Our target is an SRPBCC domain-containing protein from Bacteroidota, or possibly one domain of it. The site spans helices, strands and loops, and mixes aromatic side chains with polar and charged ones.

Here is the target: MFQIFHDVDIKASASDIYKMITTEEGLNIWWTTKSSGTPQINQQYNFYFTDDYDWYARVIDCETDKFINFKLEKADKDWISTSLKFEIIPKDTTTNMLRFEHIGWKQANDHFRRTNFCWGQYLAIMKKWLEK

And here is the starting minibinder, 67 residues long: DEEVEELLEELKELLDPEEFEMMLEKIEKQLIPIMGGDDLDSEEREKKMIKILASMLKAFKDANDDD

Here is the predicted structure of the unmutated complex.
């Protein structure tokens, strides 16, 4: 199995970072076109991009302002059974590190390699928005 | 390309400049992760970009319609 990893320092509170990852408003800023869900174990999130790409994931574990782990239930064939893990790690009084993992890839194919770069770009969008 | 330009102009009117630039960055990066990315020619890529733009426009209008 293969994994994507990104660590990003963000000059923002843990609460603000957590809201970007867990709320409709937050997700729609940096990743999704539309979304819905509640950060509670076993709740299902919708990650909507278009009518043709309307994805769903389940919260398998979470703790407010600290972490959330999503498991893809409906997505691209390479993303099915993979997990998205976001962890917020304090660095200092103004900065938290967002640790991101995309776990459970069966192959390090071209899709995996390109997705790895795109995740970095998406997380940079989140960082840029939060630090303005 | 003309359809893309019209959708972009409509979104530009609905969003302030910073929001519009962030949206363009999102759209550009969505094509690869959600579609597998590998076998798209330029025509197919443009058609899918139009679909993503239309979806974002619809979502933006729906969010602002009843609130």
């Amino acid at each position: 199995m293969f994994q994507i990893f990104h660590d990003v320092d963000i000059k923002a509170s843990a609460s603000d970072i957590y809201k970007m990852i867990t709320t409709e408003e937050g997700l729609n800023i940096w990743w999704t076109t539309k979304s819905s869900g509640t950060p509670q174990i076993n709740q299902q999130y919708n990650f909507y991009f278009t009518d043709d790409y309307d994805w769903y994931a389940r919260v398998i574990d979470c703790e407010t302002d600290k972490f959330i782990n999503f498991k893809l239930e409906k997505a691209d064939k390479d993303w099915i059974s993979t997990s998205l893990k976001f962890e917020i790690i304090p660095k200092d009084t103004t900065t938290n590190m967002l640790r991101f993992e995309h776990i459970g890839w069966k192959q390090a194919n071209d899709h995996f390699r390109r997705t790895n770069f795109c995740w970095g770009q998406y997380l940079a969008i989140m960082k840029k928005w939060l630090e303005k | 390309d003309e359809e893309v330009e019209e959708l972009l102009e409509e979104l530009k009117e609905l969003l302030d400049p910073e929001e519009f630039e962030m949206m363009l960055e999102k759209i550009e990066k969505q094509l690869i992760p959600i579609m597998g990315g590998d076998d798209l020619d330029s025509e197919e890529r443009e058609k899918k970009m139009i679909k993503i733009l239309a979806s974002m426009l619809k979502a933006f209008k729906d969010a602002n319609d009843d609130d």

All structures and binding effects here are computed, and would need experiments to confirm them. Each mutant is compared with the parent, the best design so far. Edits are always in the binder, and the partners they touch belong to the target.

We begin with Gln30Arg + Lys51Arg + Ile52Met. In the binder's second helix, Gln30 hydrogen-bonds to the target's Trp31 backbone and touches Phe49 and Tyr122. In the third, Lys51 pairs with Asp52 and Ile52 rests on Thr50. Predicted binding is weaker, so we keep the starting design. The mutant cannot be reliably placed on the target, leaving the cause open.

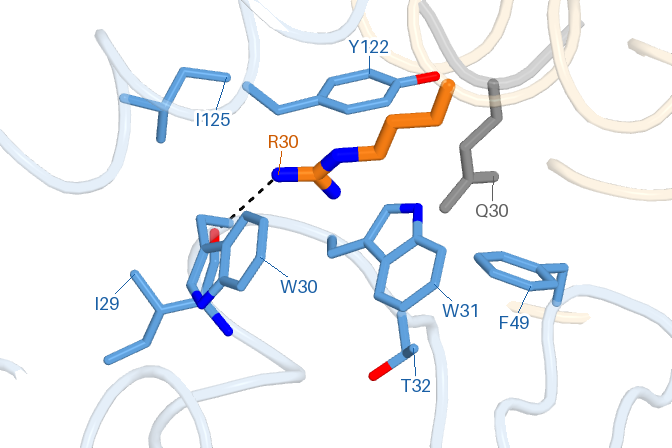
Gln30Arg near the target's Trp31 and Phe49, with the old side chain gray, the new one orange and target residues blue. In every panel, a dashed line is a polar contact in that particular model; the text counts only contacts that most of the models share.

Lys29Leu changes a second-helix lysine lying against the target's Gln121 and Tyr122. Predicted binding is stronger, and this becomes the parent. Leucine keeps both neighbours, while the binder shifts and its Glu19 gains a salt bridge to Lys132. This patch probably suits a hydrocarbon better than a charge.

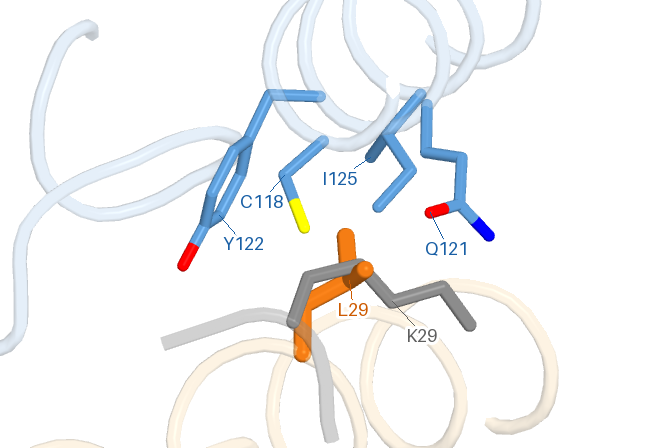
Lys29Leu beside the target's Gln121 and Tyr122.

Met22Ala shortens a side chain on the same helix that leans on the target's Lys128 and Trp129. By the model, this mutant is less likely to bind, and we drop it. Alanine only grazes Ile29, Ile125 and Trp129, so lost packing may be the cost in this parent.

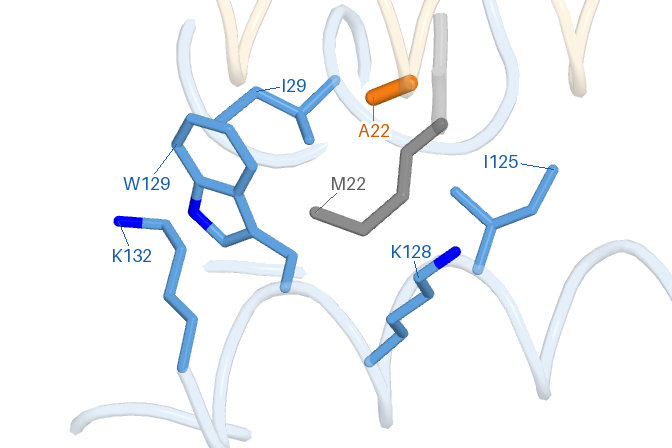
Met22Ala near the target's Ile125, Lys128 and Trp129.

Met35Ala trims the methionine at that helix's end, which contacts the target's Phe49, Tyr53 and Trp55. Predicted binding strengthens, and the edit stays. Alanine makes little contact, just brushing Tyr53, Asp76 and His111. Perhaps methionine crowds this aromatic patch, though the contacts alone don't explain the gain.

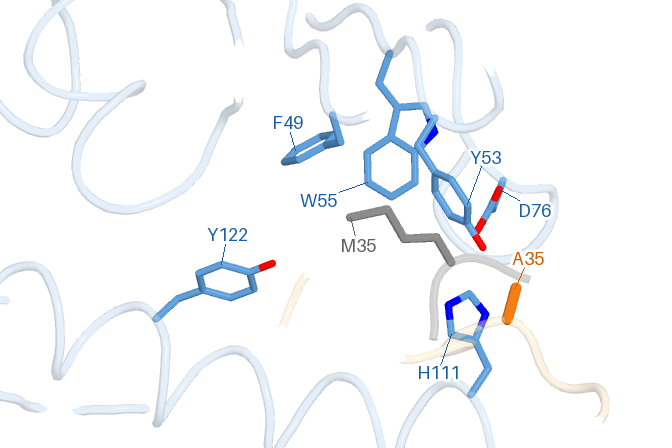
Met35Ala with the target's Phe49, Tyr53 and Trp55.

Gln30Asn shortens the amide that now hydrogen-bonds to the target's Thr33 and Trp31 backbone. The model finds binding more likely, giving us a new parent. Asparagine keeps both bonds and adds bonding to Tyr122, while the nearby binder backbone engages Tyr53. The shorter reach may let the helix settle more snugly.

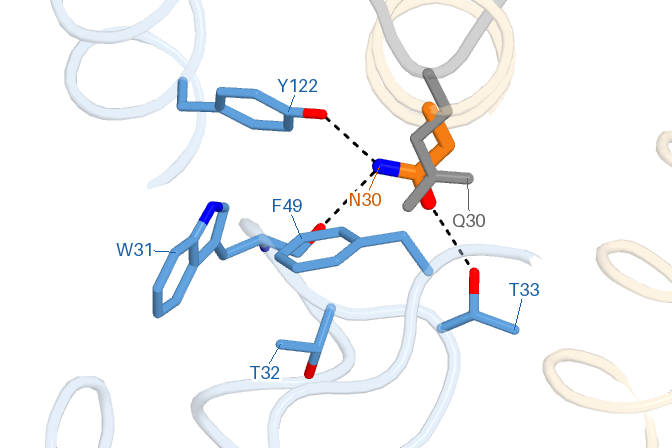
Gln30Asn among the target's Trp31, Thr33 and Tyr122.

Pro33Val replaces a second-helix proline that only skims the target's Tyr53. Predicted binding is weaker, and the parent stands. Valine reaches Trp79, Cys118 and Tyr122, and its backbone bonds to His111. But the binder shifts, and its Asn30 loses the bond to Thr33; such losses may outweigh the new packing.

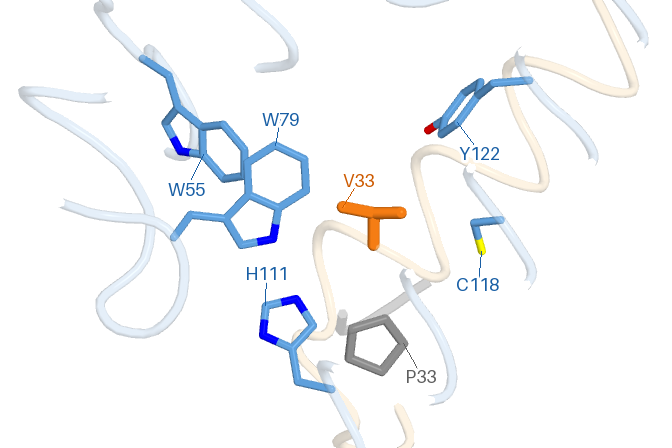
Pro33Val near the target's Trp79 and Cys118, with the old binder laid onto the new pose.

Pro33Val + Ile34Phe combines that edit with one next door, where isoleucine touches the target's His111 and Cys118 and bonds through its backbone to Tyr53. Predicted binding is stronger, and both edits go forward. In a shifted pose, valine meets Trp79 and Cys118, and phenylalanine nestles among Phe49, Tyr53 and Trp55. Since valine alone is a setback, aromatic packing likely makes the difference, although phenylalanine is untested without valine.

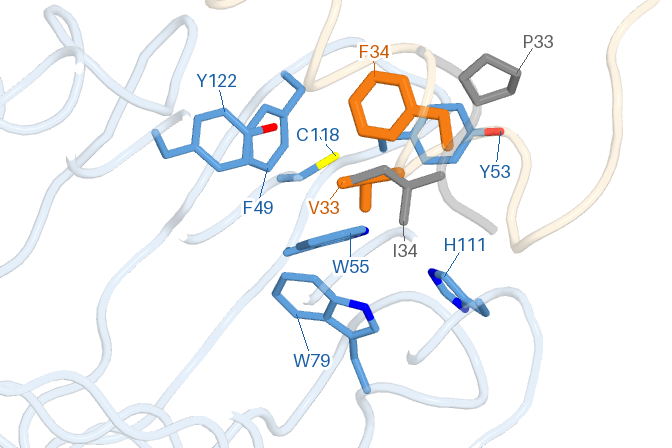
Pro33Val + Ile34Phe with the target's Phe49, Tyr53, Trp55 and Trp79.

Now take Met22Ala + Ile27Val + Ile52Leu. Met22 covers the target's Ile125, Lys128 and Trp129, Ile27 has no lasting partner, and Ile52 touches Thr50. This mutant is more likely to bind, by the model, and becomes the parent. Leucine spans Phe49 and Thr50, while Ala22 makes scant contact and Val27 nothing steady. The binder's Ser55 gains a bond to the Phe49 backbone, and its Glu18 pairs with Lys132. These gains may offset an alanine that hurt earlier, but no single edit can take the credit.

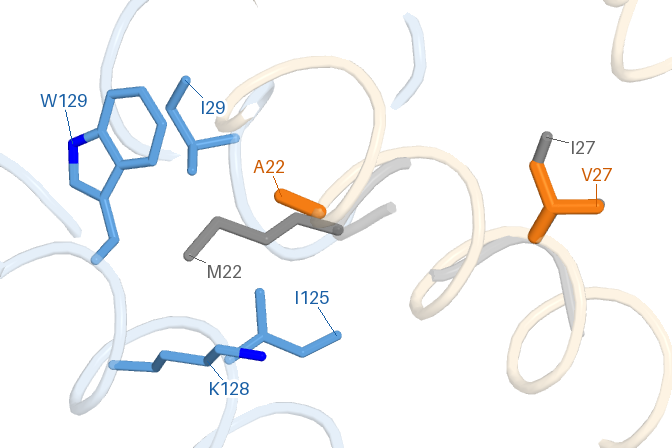
Met22Ala and Ile27Val with the target's Ile29, Ile125 and Trp129.

Ala59Thr enlarges a third-helix residue resting on the target's Lys34. Predicted binding is about the same, so alanine stays. Threonine touches the same lysine, with no apparent partner for its hydroxyl.

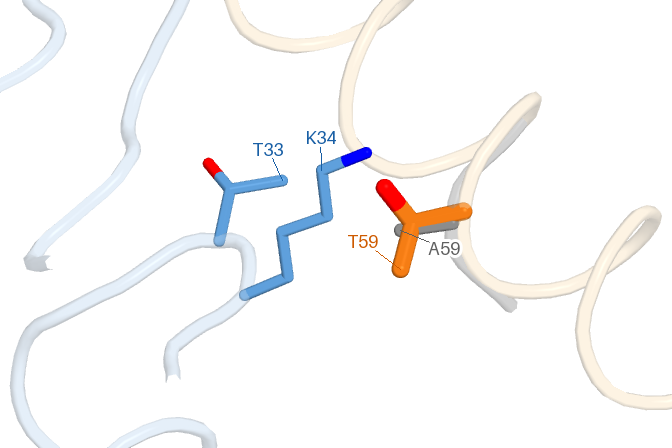
Ala59Thr beside the target's Thr33 and Lys34.

Met56Ser, one turn back, replaces a methionine lying on the target's Thr33. The model sees little difference, and we keep the parent. Serine hardly reaches Thr33, suggesting that this contact contributes little.

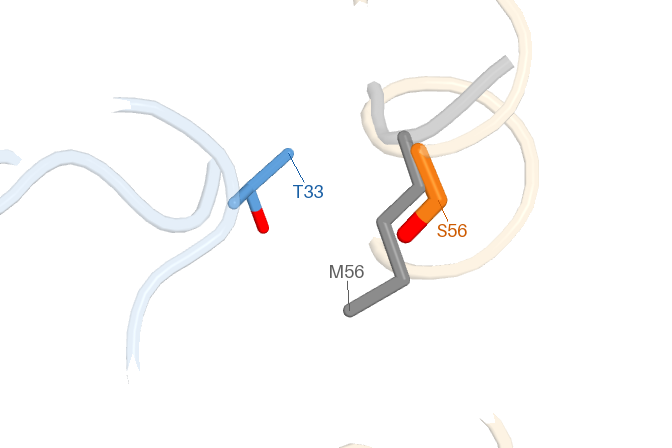
Met56Ser next to the target's Thr33.

Glu25Met removes a second-helix charge that pairs with the target's Lys128, on a side chain that also touches Ile125. Predicted binding holds level, and the edit is set aside. Methionine keeps only Ile125, where its nonpolar surface may make up for the salt bridge.

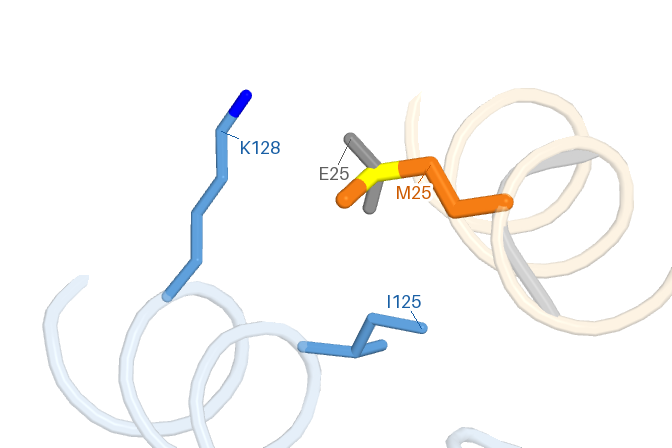
Glu25Met with the target's Ile125 and Lys128.

Lys26Phe changes the neighbouring lysine, which lies along the target's Trp30 and Trp31 and hydrogen-bonds to the backbone of Asn28 and Thr32. Predicted binding is far weaker, so lysine stays. The ring finds Ile29, Trp30 and Ile125 but cannot make those bonds. Lysine probably acts as an anchor, its stem against tryptophans and its tip held by backbone oxygens.

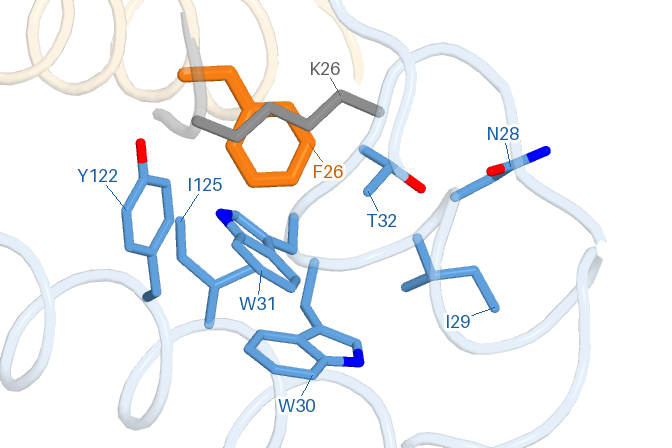
Lys26Phe among the target's Asn28, Trp30, Trp31 and Thr32.

Next is Leu29Lys + Asp39Ala + Leu52Met. Leu29 sits on the target's Cys118, Gln121 and Tyr122, the loop residue Asp39 pairs with Arg114, and Leu52 covers Phe49 and Thr50. By the model, this mutant is much less likely to bind, and we discard it. Lysine keeps the same neighbours but brings back a charge, alanine gives up the salt bridge, and methionine loses Phe49. The result fits the earlier preference for leucine at 29, though all three edits may contribute.

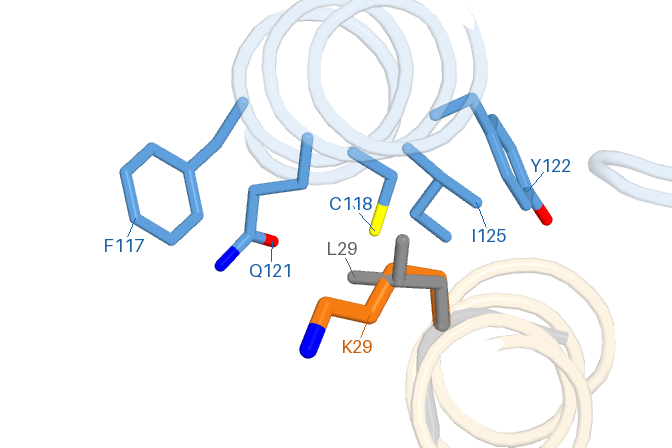
Leu29Lys against the target's Cys118, Gln121 and Tyr122.

Lys48Met alters a third-helix lysine that hydrogen-bonds to the target's Tyr53. Predicted binding scarcely moves, and the parent remains. Methionine lies against the tyrosine instead, perhaps an even trade.

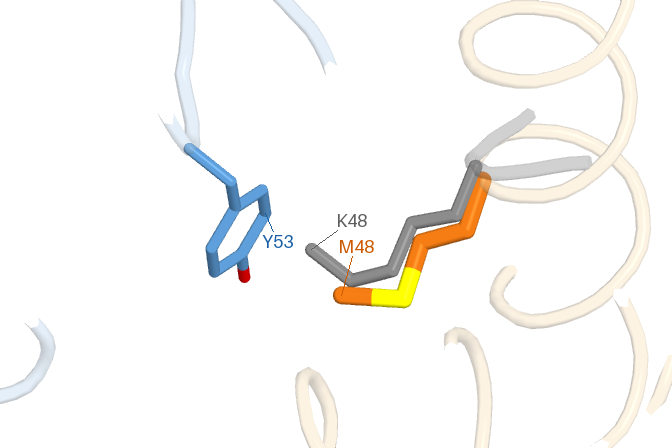
Lys48Met beside the target's Tyr53.

Ala54Lys adds a charge on the same helix, where alanine has no consistent target contact. The mutant is about as likely to bind, by the model, and is not kept. Lysine finds no partner either, which probably explains the indifference.

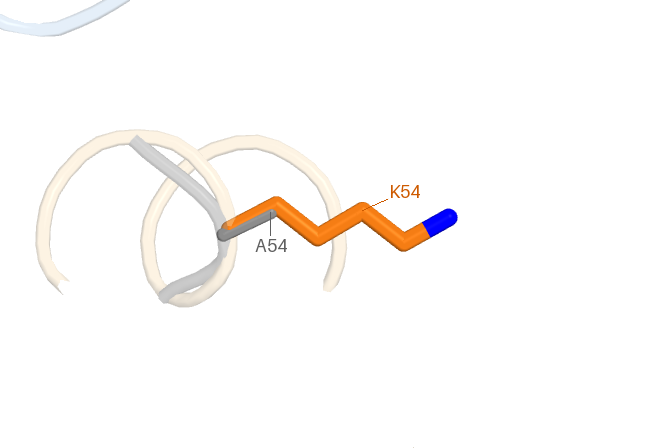
Ala54Lys, with no target residue close enough to draw.

Consider Val33Ala + Gly36Asn. Val33 fits against the target's Trp79 and Cys118, its backbone bonded to His111, which Gly36 brushes from the binder's loop. Predicted binding weakens, and neither edit stays. Asparagine hydrogen-bonds to His111, but alanine makes only glancing contacts, and the binder's Asn30 loses its bond to the Trp31 backbone. Lost valine packing is a plausible cause, though the edits aren't separated.

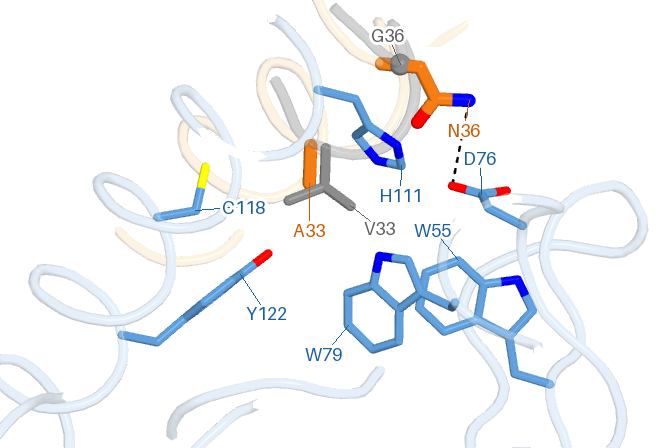
Val33Ala + Gly36Asn near the target's Trp79, His111 and Cys118.

Lys48Glu reverses the charge of the lysine bonded to the target's Tyr53. Predicted binding is essentially unchanged, and the parent stands. Glutamate scarcely meets the ring, so, as with methionine, the hydrogen bond looks dispensable.

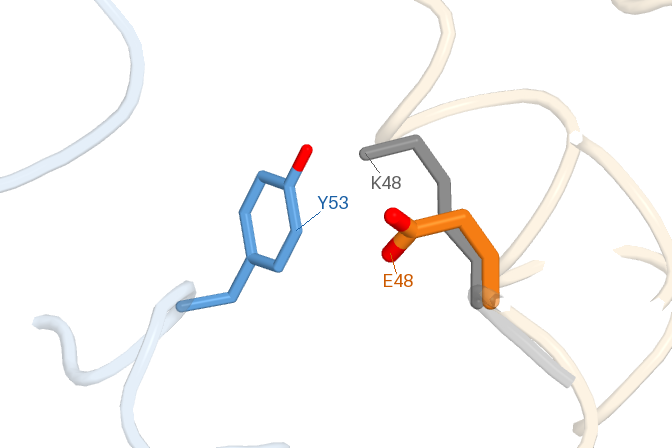
Lys48Glu near the target's Tyr53.

Lys51Leu replaces the third-helix lysine paired with the target's Asp52. The model rates binding about equally likely, and lysine stays. Leucine only skims Thr50 and Asp52, suggesting that this salt bridge adds little.

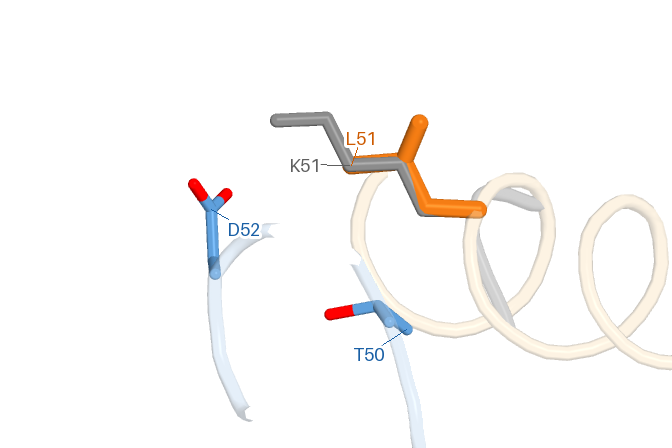
Lys51Leu with the target's Thr50 and Asp52.

Met56His puts a polar ring where methionine rests on the target's Thr33. Predicted binding is comparable, so we keep the parent. Histidine maintains that contact and, together with serine, points to a tolerant position.

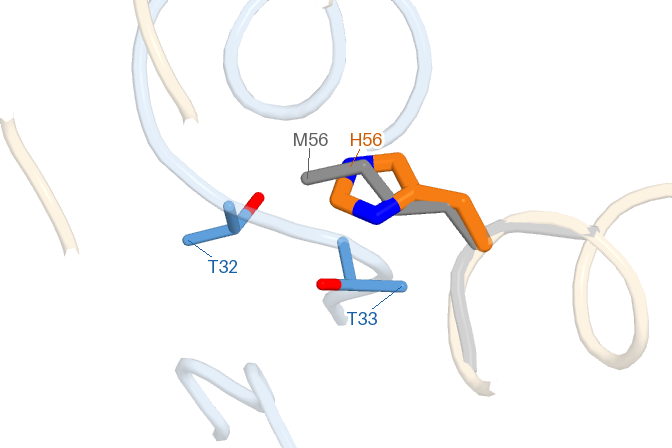
Met56His beside the target's Thr32 and Thr33.

The best design therefore carries Met22Ala + Ile27Val + Lys29Leu + Gln30Asn + Pro33Val + Ile34Phe + Met35Ala + Ile52Leu. Its predicted binding is far stronger than the starting design's, and its interface is modelled with confidence.

Here is its sequence: DEEVEELLEELKELLDPEEFEAMLEKVELNLIVFAGGDDLDSEEREKKMIKLLASMLKAFKDANDDD

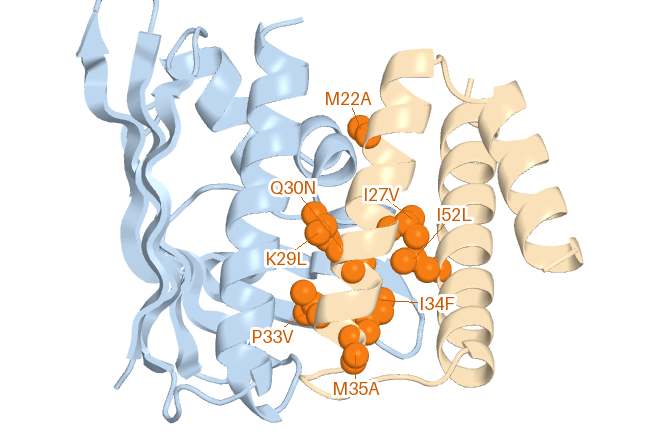
The whole final complex, target pale blue and binder pale orange, with side chains that differ from the start as orange spheres.

So what does this target want? The predictions favor an interface carried by the binder's second helix. Lysine at 26 and a short amide at 30 bond to the target's backbone. Leucine at 29 and valine at 33 cover the surface around the target's Cys118, with valine accompanied by an aromatic ring at 34 against the target's Phe49 and Tyr53. A small residue is favored at 35. The binder's Asp39 and Leu52 look worth keeping, though neither is tested alone, while positions 25, 48, 51, 54, 56 and 59 tolerate the single edits tried.

The predictions argue against trading the lysine at 26 for a nonpolar ring, or placing lysine at 29. More tentatively, because those edits come in combinations, they also disfavor arginine at 30 and alanine at 33.